Client: The target is a LysR substrate binding domain protein from Mycolicibacterium: MMRYVPVASPGFVARHLPDGFTARAAAAAPSLAWNRADGLQDMLVRKAFRRNISRPVHYVPTADGFGAAVHAGLGWGMFPADLAADTLADGSFVRISDIHLDVPLYWQCWKLDSPLLDRLTEAVLAARGRTTE

The starting nanobody, numbered sequentially like the target, is: QVQLQESGGGLVQAGGSLRLSCAASGSISSKNLFGWYRQAPGKQREFVAISLGAYIDYAGSVKGRFTISRDNAKNTVYLQMNSLEPEDTAVYYCNVLVNVKRYWGQGTQVTVSA

Consultant: The structures and binding changes discussed here are computer predictions, not observations.

Client: Binder L52, in CDR2, rests against target P10 and G91. Tell me whether L52->I affects binding.

Consultant: It seems to: predicted binding improves, so this becomes the template, the best design so far, on which further changes are made. I52 keeps both partners, while binder Y37 loses its packing against target A14, and binder W104 against target P18. Isoleucine's earlier branch may fit better, but the contacts don't explain the gain.

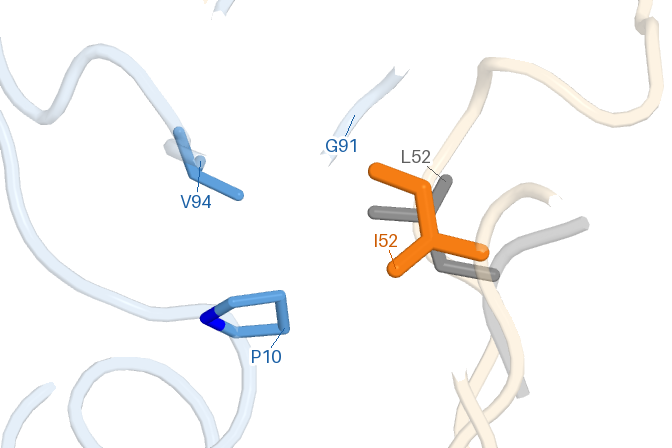
L52->I beside target P10, G91 and V94, with the old side chain gray, the new one orange and target residues blue. Throughout, dashed lines are the polar contacts of just the one model drawn; some don't hold up in repeat predictions, and the text doesn't count them.

Client: Binder K31, in CDR1, only grazes target A89. Is binding gained or reduced with K31->V?

Consultant: Greatly reduced, the prediction says, and no reliable bound arrangement emerges. So faint a contact hardly accounts for that, though lysine's length or charge may matter.

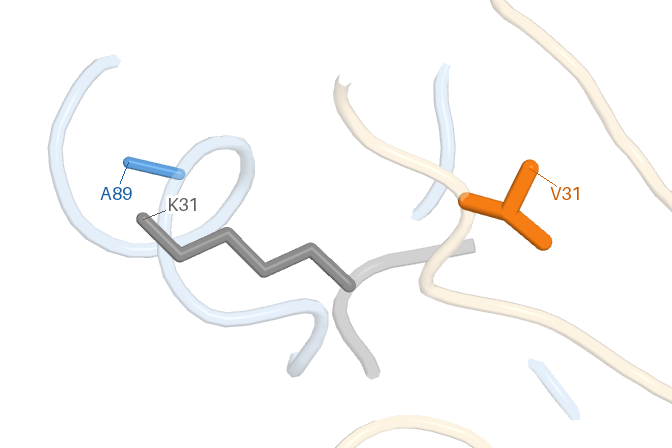
K31->V laid onto the earlier design's pose, near target A89.

Client: Binder L33, also in CDR1, sits against V13 on a target helix. Is L33->Y something I'd regret ordering, binding-wise?

Consultant: Probably; predicted binding gets much worse, and the binder can't be placed with confidence. Tyrosine's large ring and hydroxyl may not fit a nonpolar spot that accepts leucine.

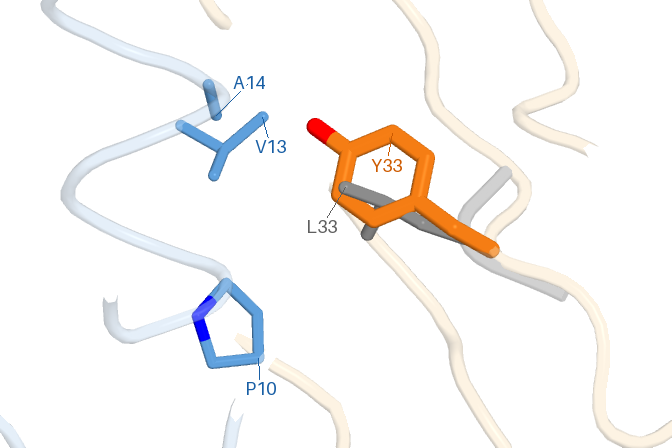
L33->Y with target P10, V13 and A14.

Client: Binder R102, in CDR3, hydrogen-bonds to the target backbone at L17 and P18 and lies against P18 and D19. True or false: with R102->L, the binder no longer binds as well as the template.

Consultant: True, it is predicted to bind far less well, with no dependable pose. Leucine's side chain cannot donate hydrogen bonds, which probably costs the binder its hold on this target loop.

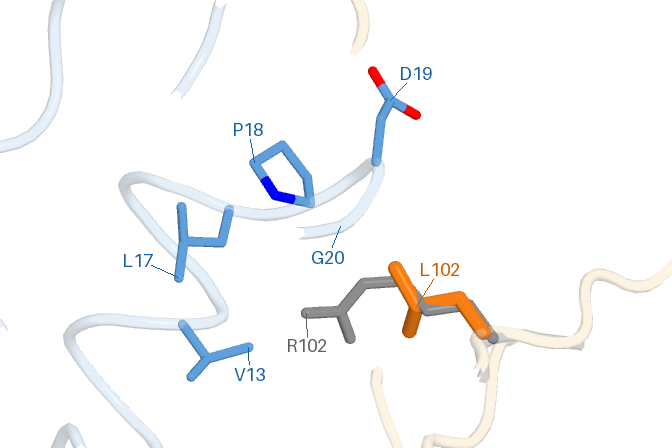
R102->L with target V13 and L17 through G20.

Client: Binder D57, in CDR2, forms a salt bridge with target R15. Summarise the binding consequence of D57->Y.

Consultant: Sharply reduced binding is expected. Y57 reaches target P10, but the salt bridge is gone. A ring against proline seems a poor trade for a negative charge facing arginine.

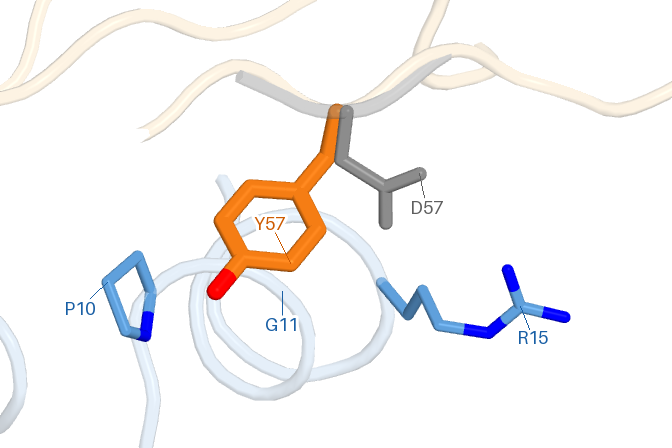
D57->Y with target P10, G11 and R15.

Client: Binder I52 meets target P10 and G91, while CDR3's N95 and L97 just brush target P18 and V94, respectively. Tell me whether I52->P + N95->F + L97->V affects binding.

Consultant: It seems to: modelled binding weakens greatly. P52 keeps only target P10, and neither F95 nor V97 holds a lasting contact. Binder K31 picks up target D90 and binder Y37 regains A14, but binder R102 stops packing against P18. Proline may distort CDR2, though the blame can't be assigned to one change.

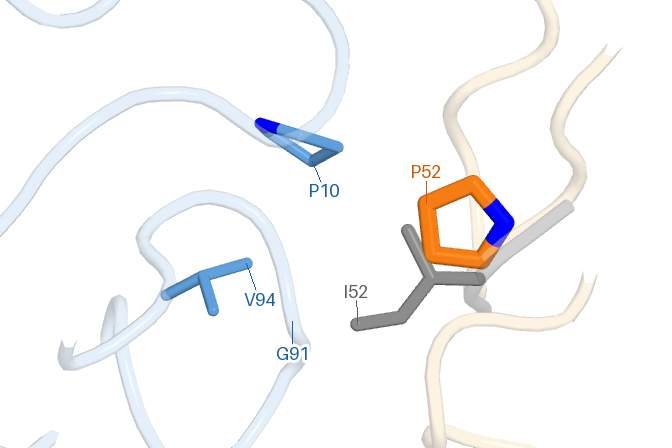
I52->P with target P10, G91 and V94.

Client: Binder V100, in CDR3, nestles against the target loop of R95, I96, S97 and D98. Is binding gained or reduced with V100->L?

Consultant: Heavily reduced in the prediction, which finds no convincing complex. Leucine is also hydrophobic, but it is longer and branches farther out, so shape probably matters here.

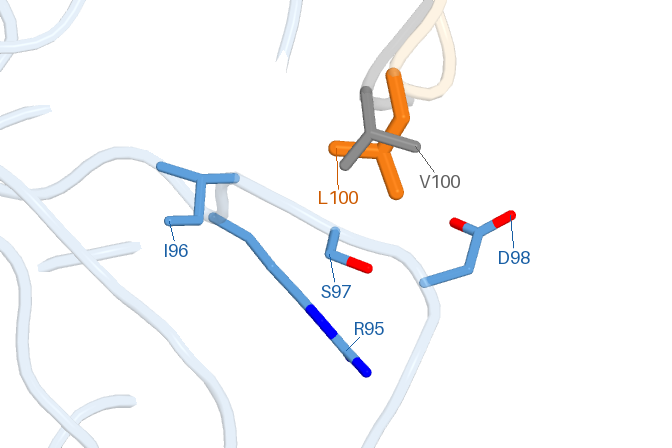
V100->L with target R95 through D98.

Client: With that same valine against target R95 through D98, would I regret ordering V100->R?

Consultant: Probably; computed binding is much worse, and the pose is again uncertain. Arginine could in principle pair with target D98, but both replacements suggest there is little room beyond a valine.

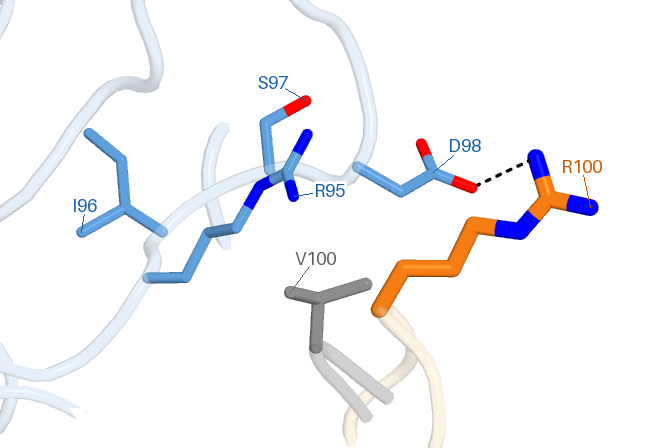
V100->R with target R95 through D98.

Client: Binder I50, in CDR2, touches target P10 and A14; binder D57 pairs with target R15; and binder R102 holds target L17 through D19. True or false: with I50->H + D57->Y + R102->V, binding falls below the template's.

Consultant: True, far below by prediction, with no trustworthy pose. D57->Y is already damaging alone, and valine, like leucine, lacks R102's hydrogen-bonding groups. The effect of I50->H can't be separated out.

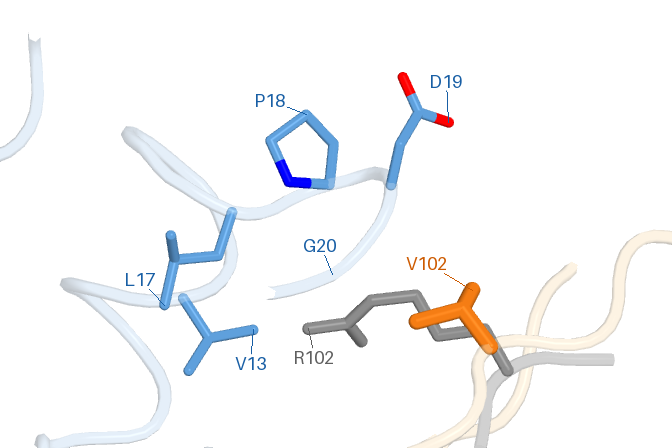
R102->V with target V13 and L17 through G20.

Client: Binder R102 still bonds to the backbone of target L17 and P18 and leans on P18 and D19. Summarise the binding consequence of R102->H.

Consultant: Enhanced binding is predicted, and H102 joins I52 in the template. Histidine preserves those bonds and that packing. Binder L33, Y37 and W104 also gain packing against target P10, A14 and P18, respectively. A more compact hydrogen-bond donor may satisfy the loop while letting its neighbours settle closer.

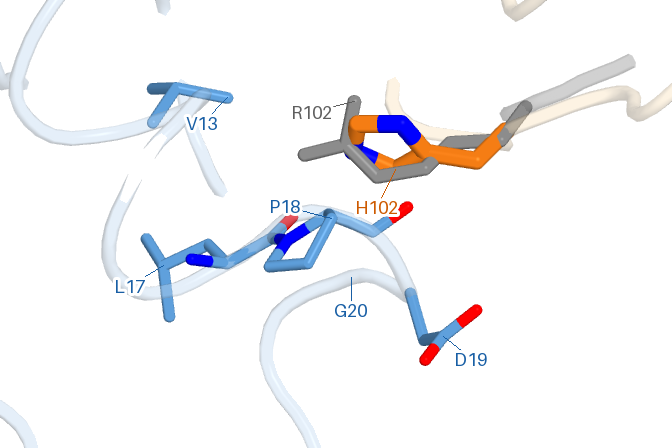
R102->H with target V13 and L17 through G20.

Client: Binder L97 now skims target V13, V94 and R95. Tell me whether L97->I affects binding.

Consultant: It doesn't appear to in the prediction, so the template keeps L97. I97 only grazes target V13. Binder H102 gains target G20 but loses its bond to L17, and binder W104 loses a hydrogen bond to target D19. Swapping similar side chains at such a light contact plausibly matters little.

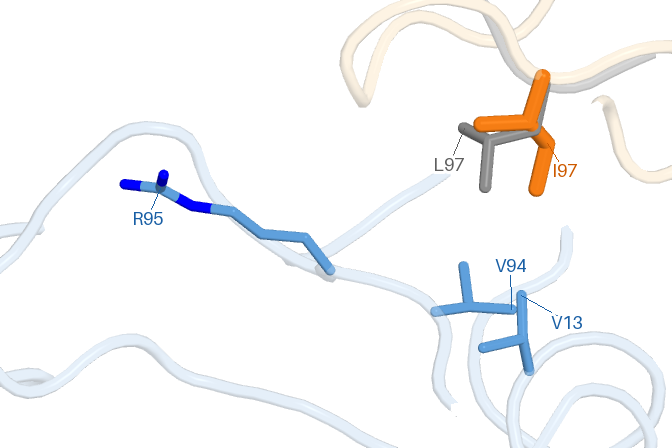
L97->I with target V13, V94 and R95.

Client: Binder K31 brushes target A89, binder I52 meets target P10 and G91, and CDR2's Y55 also rests on P10. Is binding gained or reduced with K31->R + I52->P + Y55->W?

Consultant: Reduced, as modelled. R31 hydrogen-bonds to the backbone of target A89, and W55 spreads over target P10, H71, G91 and S92, but P52 has no stable contact. Losing isoleucine's packing may outweigh the additions, although tryptophan could also be at fault.

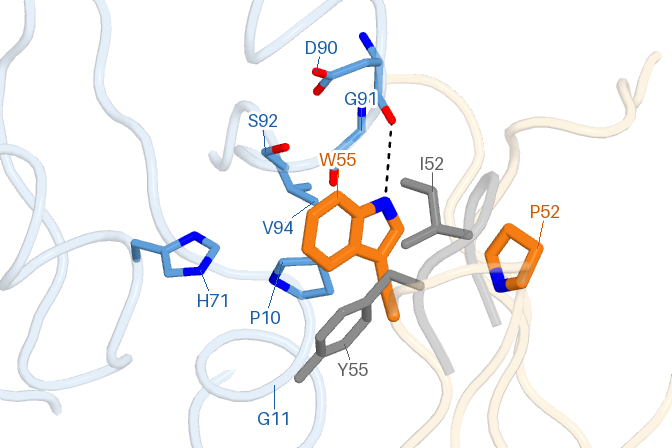
Y55->W + I52->P with target P10, G11, H71, D90, G91, S92 and V94.

Client: Is K31->R alone, at that faint contact with target A89, something I'd regret ordering?

Consultant: Not really; predicted binding is about unchanged, and the template keeps K31. R31 again bonds to the backbone of target A89, without evident benefit. Given the valine result, a long, positive side chain may be what counts. This also points to the CDR2 changes as the likelier cause of the previous trial's loss.

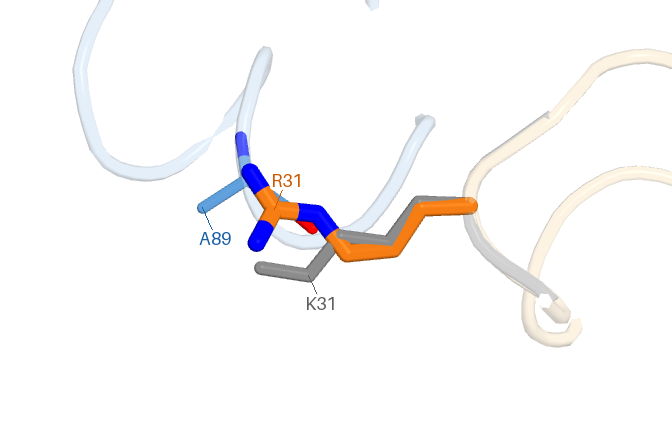
K31->R with target A89.

Client: Binder Y55 rests on target P10, binder N95 grazes target P18, and binder V100 fits against target R95 through D98. True or false: with Y55->F + N95->I + V100->W, the binder no longer matches the template.

Consultant: True, it is expected to bind far less well, and no credible pose is found. Bulky tryptophan fits the suspected crowding at binder position 100, but the other changes may contribute.

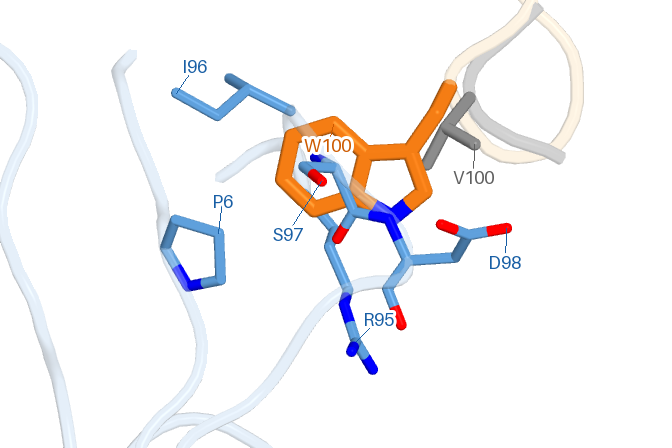
V100->W laid onto the earlier design's pose, with target P6 and R95 through D98.

Client: Binder G53, in CDR2, scarcely reaches target D90; binder Y55 contacts target P10; and binder H102 holds target L17 through D19. Summarise the binding consequence of G53->Q + Y55->P + H102->G.

Consultant: Much reduced binding, by prediction. Q53 and P55 make no persistent contact, and G102 has only a backbone-to-backbone hydrogen bond with target D19. Binder I56 gains target P10, but binder I52 leaves P10 and G91, and framework R45 loses its salt bridge to target D19. Disturbing CDR2 and CDR3 together probably loosens both patches.

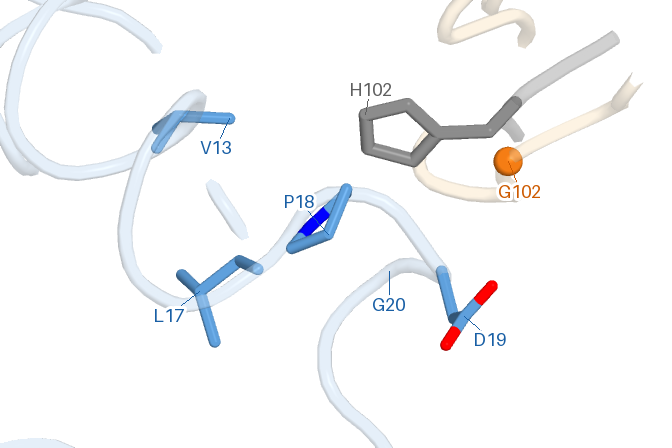
H102->G with target V13 and L17 through G20.

Client: Tell me whether G53->S, at that marginal contact with target D90, affects binding.

Consultant: It doesn't appear to; computed binding is about the same, so G53 stays. Serine adds a hydrogen bond to the backbone of target D90, which may merely replace one with water.

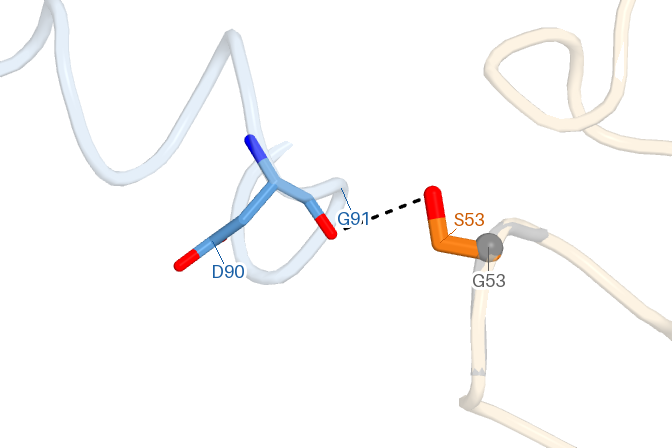
G53->S with target D90 and G91.

Client: Binder Y55 lies on target P10, binder D57 pairs with target R15, and binder L97 skims target V13, V94 and R95. Is binding gained or reduced with Y55->I + D57->E + L97->K?

Consultant: Gained, the prediction says, and all three changes enter the template. I55 sits against target S92, E57 keeps the salt bridge with target R15, and K97 hydrogen-bonds to the backbone of target R95. Glutamate offers the same charge with more reach, and lysine supplies a donor that leucine lacks. Either could help, as could the shifted packing, but no trial isolates them.

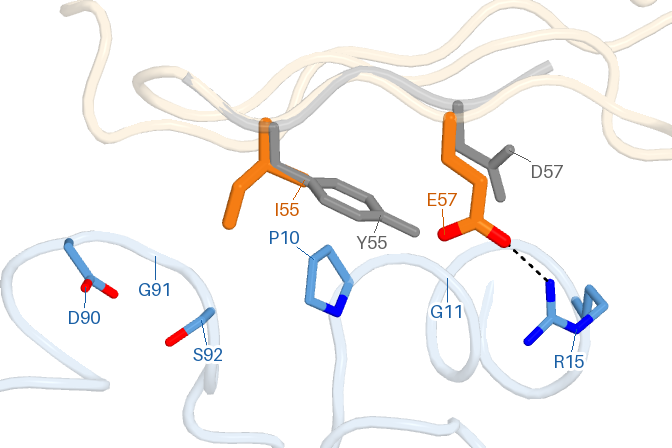
Y55->I + D57->E with target P10, G11, R15, D90, G91 and S92.

Client: Which design is best overall?

Consultant: The one carrying L52->I + Y55->I + D57->E + L97->K + R102->H. It is predicted to bind far better than the start, with a confidently modelled interface: QVQLQESGGGLVQAGGSLRLSCAASGSISSKNLFGWYRQAPGKQREFVAISIGAIIEYAGSVKGRFTISRDNAKNTVYLQMNSLEPEDTAVYYCNVKVNVKHYWGQGTQVTVSA

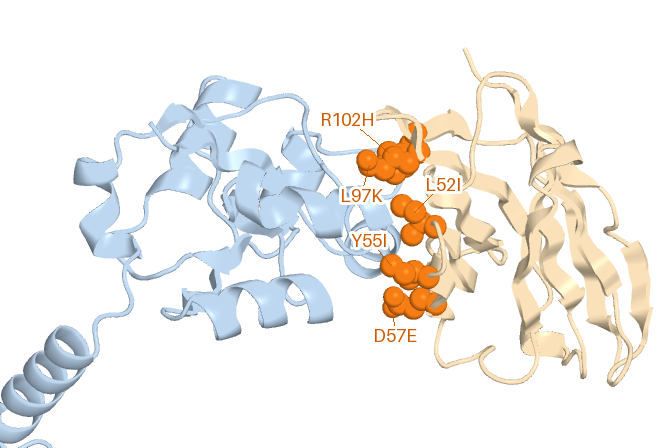
The whole final complex, with the target pale blue, the binder pale orange and side chains that differ from the start as orange spheres.

Client: What does this target want from a binder?

Consultant: The predictions favor aliphatic side chains against the target's helical patch of P10, V13 and A14, supplied by binder L33, I50 and I52, with I55 nearby on target S92. The framework aromatics Y37, F47 and W104 cover target A14 and P18. They also favor complementary charges: an acid at binder position 57 for target R15, and binder R45 for target D19.

The target's loops offer backbone for hydrogen bonding. Binder position 102 appears to need a donor for target L17 and P18, with histidine preferred to arginine. In the final model, binder N95 also bonds to target P18, and binder K97 to target R95. Binder position 100 does best with a compact valine, and position 31 with lysine or arginine.

The predictions argue against larger side chains at binder position 100, tyrosine at 33 or 57, leucine at 102 and valine at 31. Prolines in CDR2 are suspect too, though they appear only alongside other changes. An extra hydrogen bond at a light contact, as from binder R31 or S53, brings no predicted gain by itself.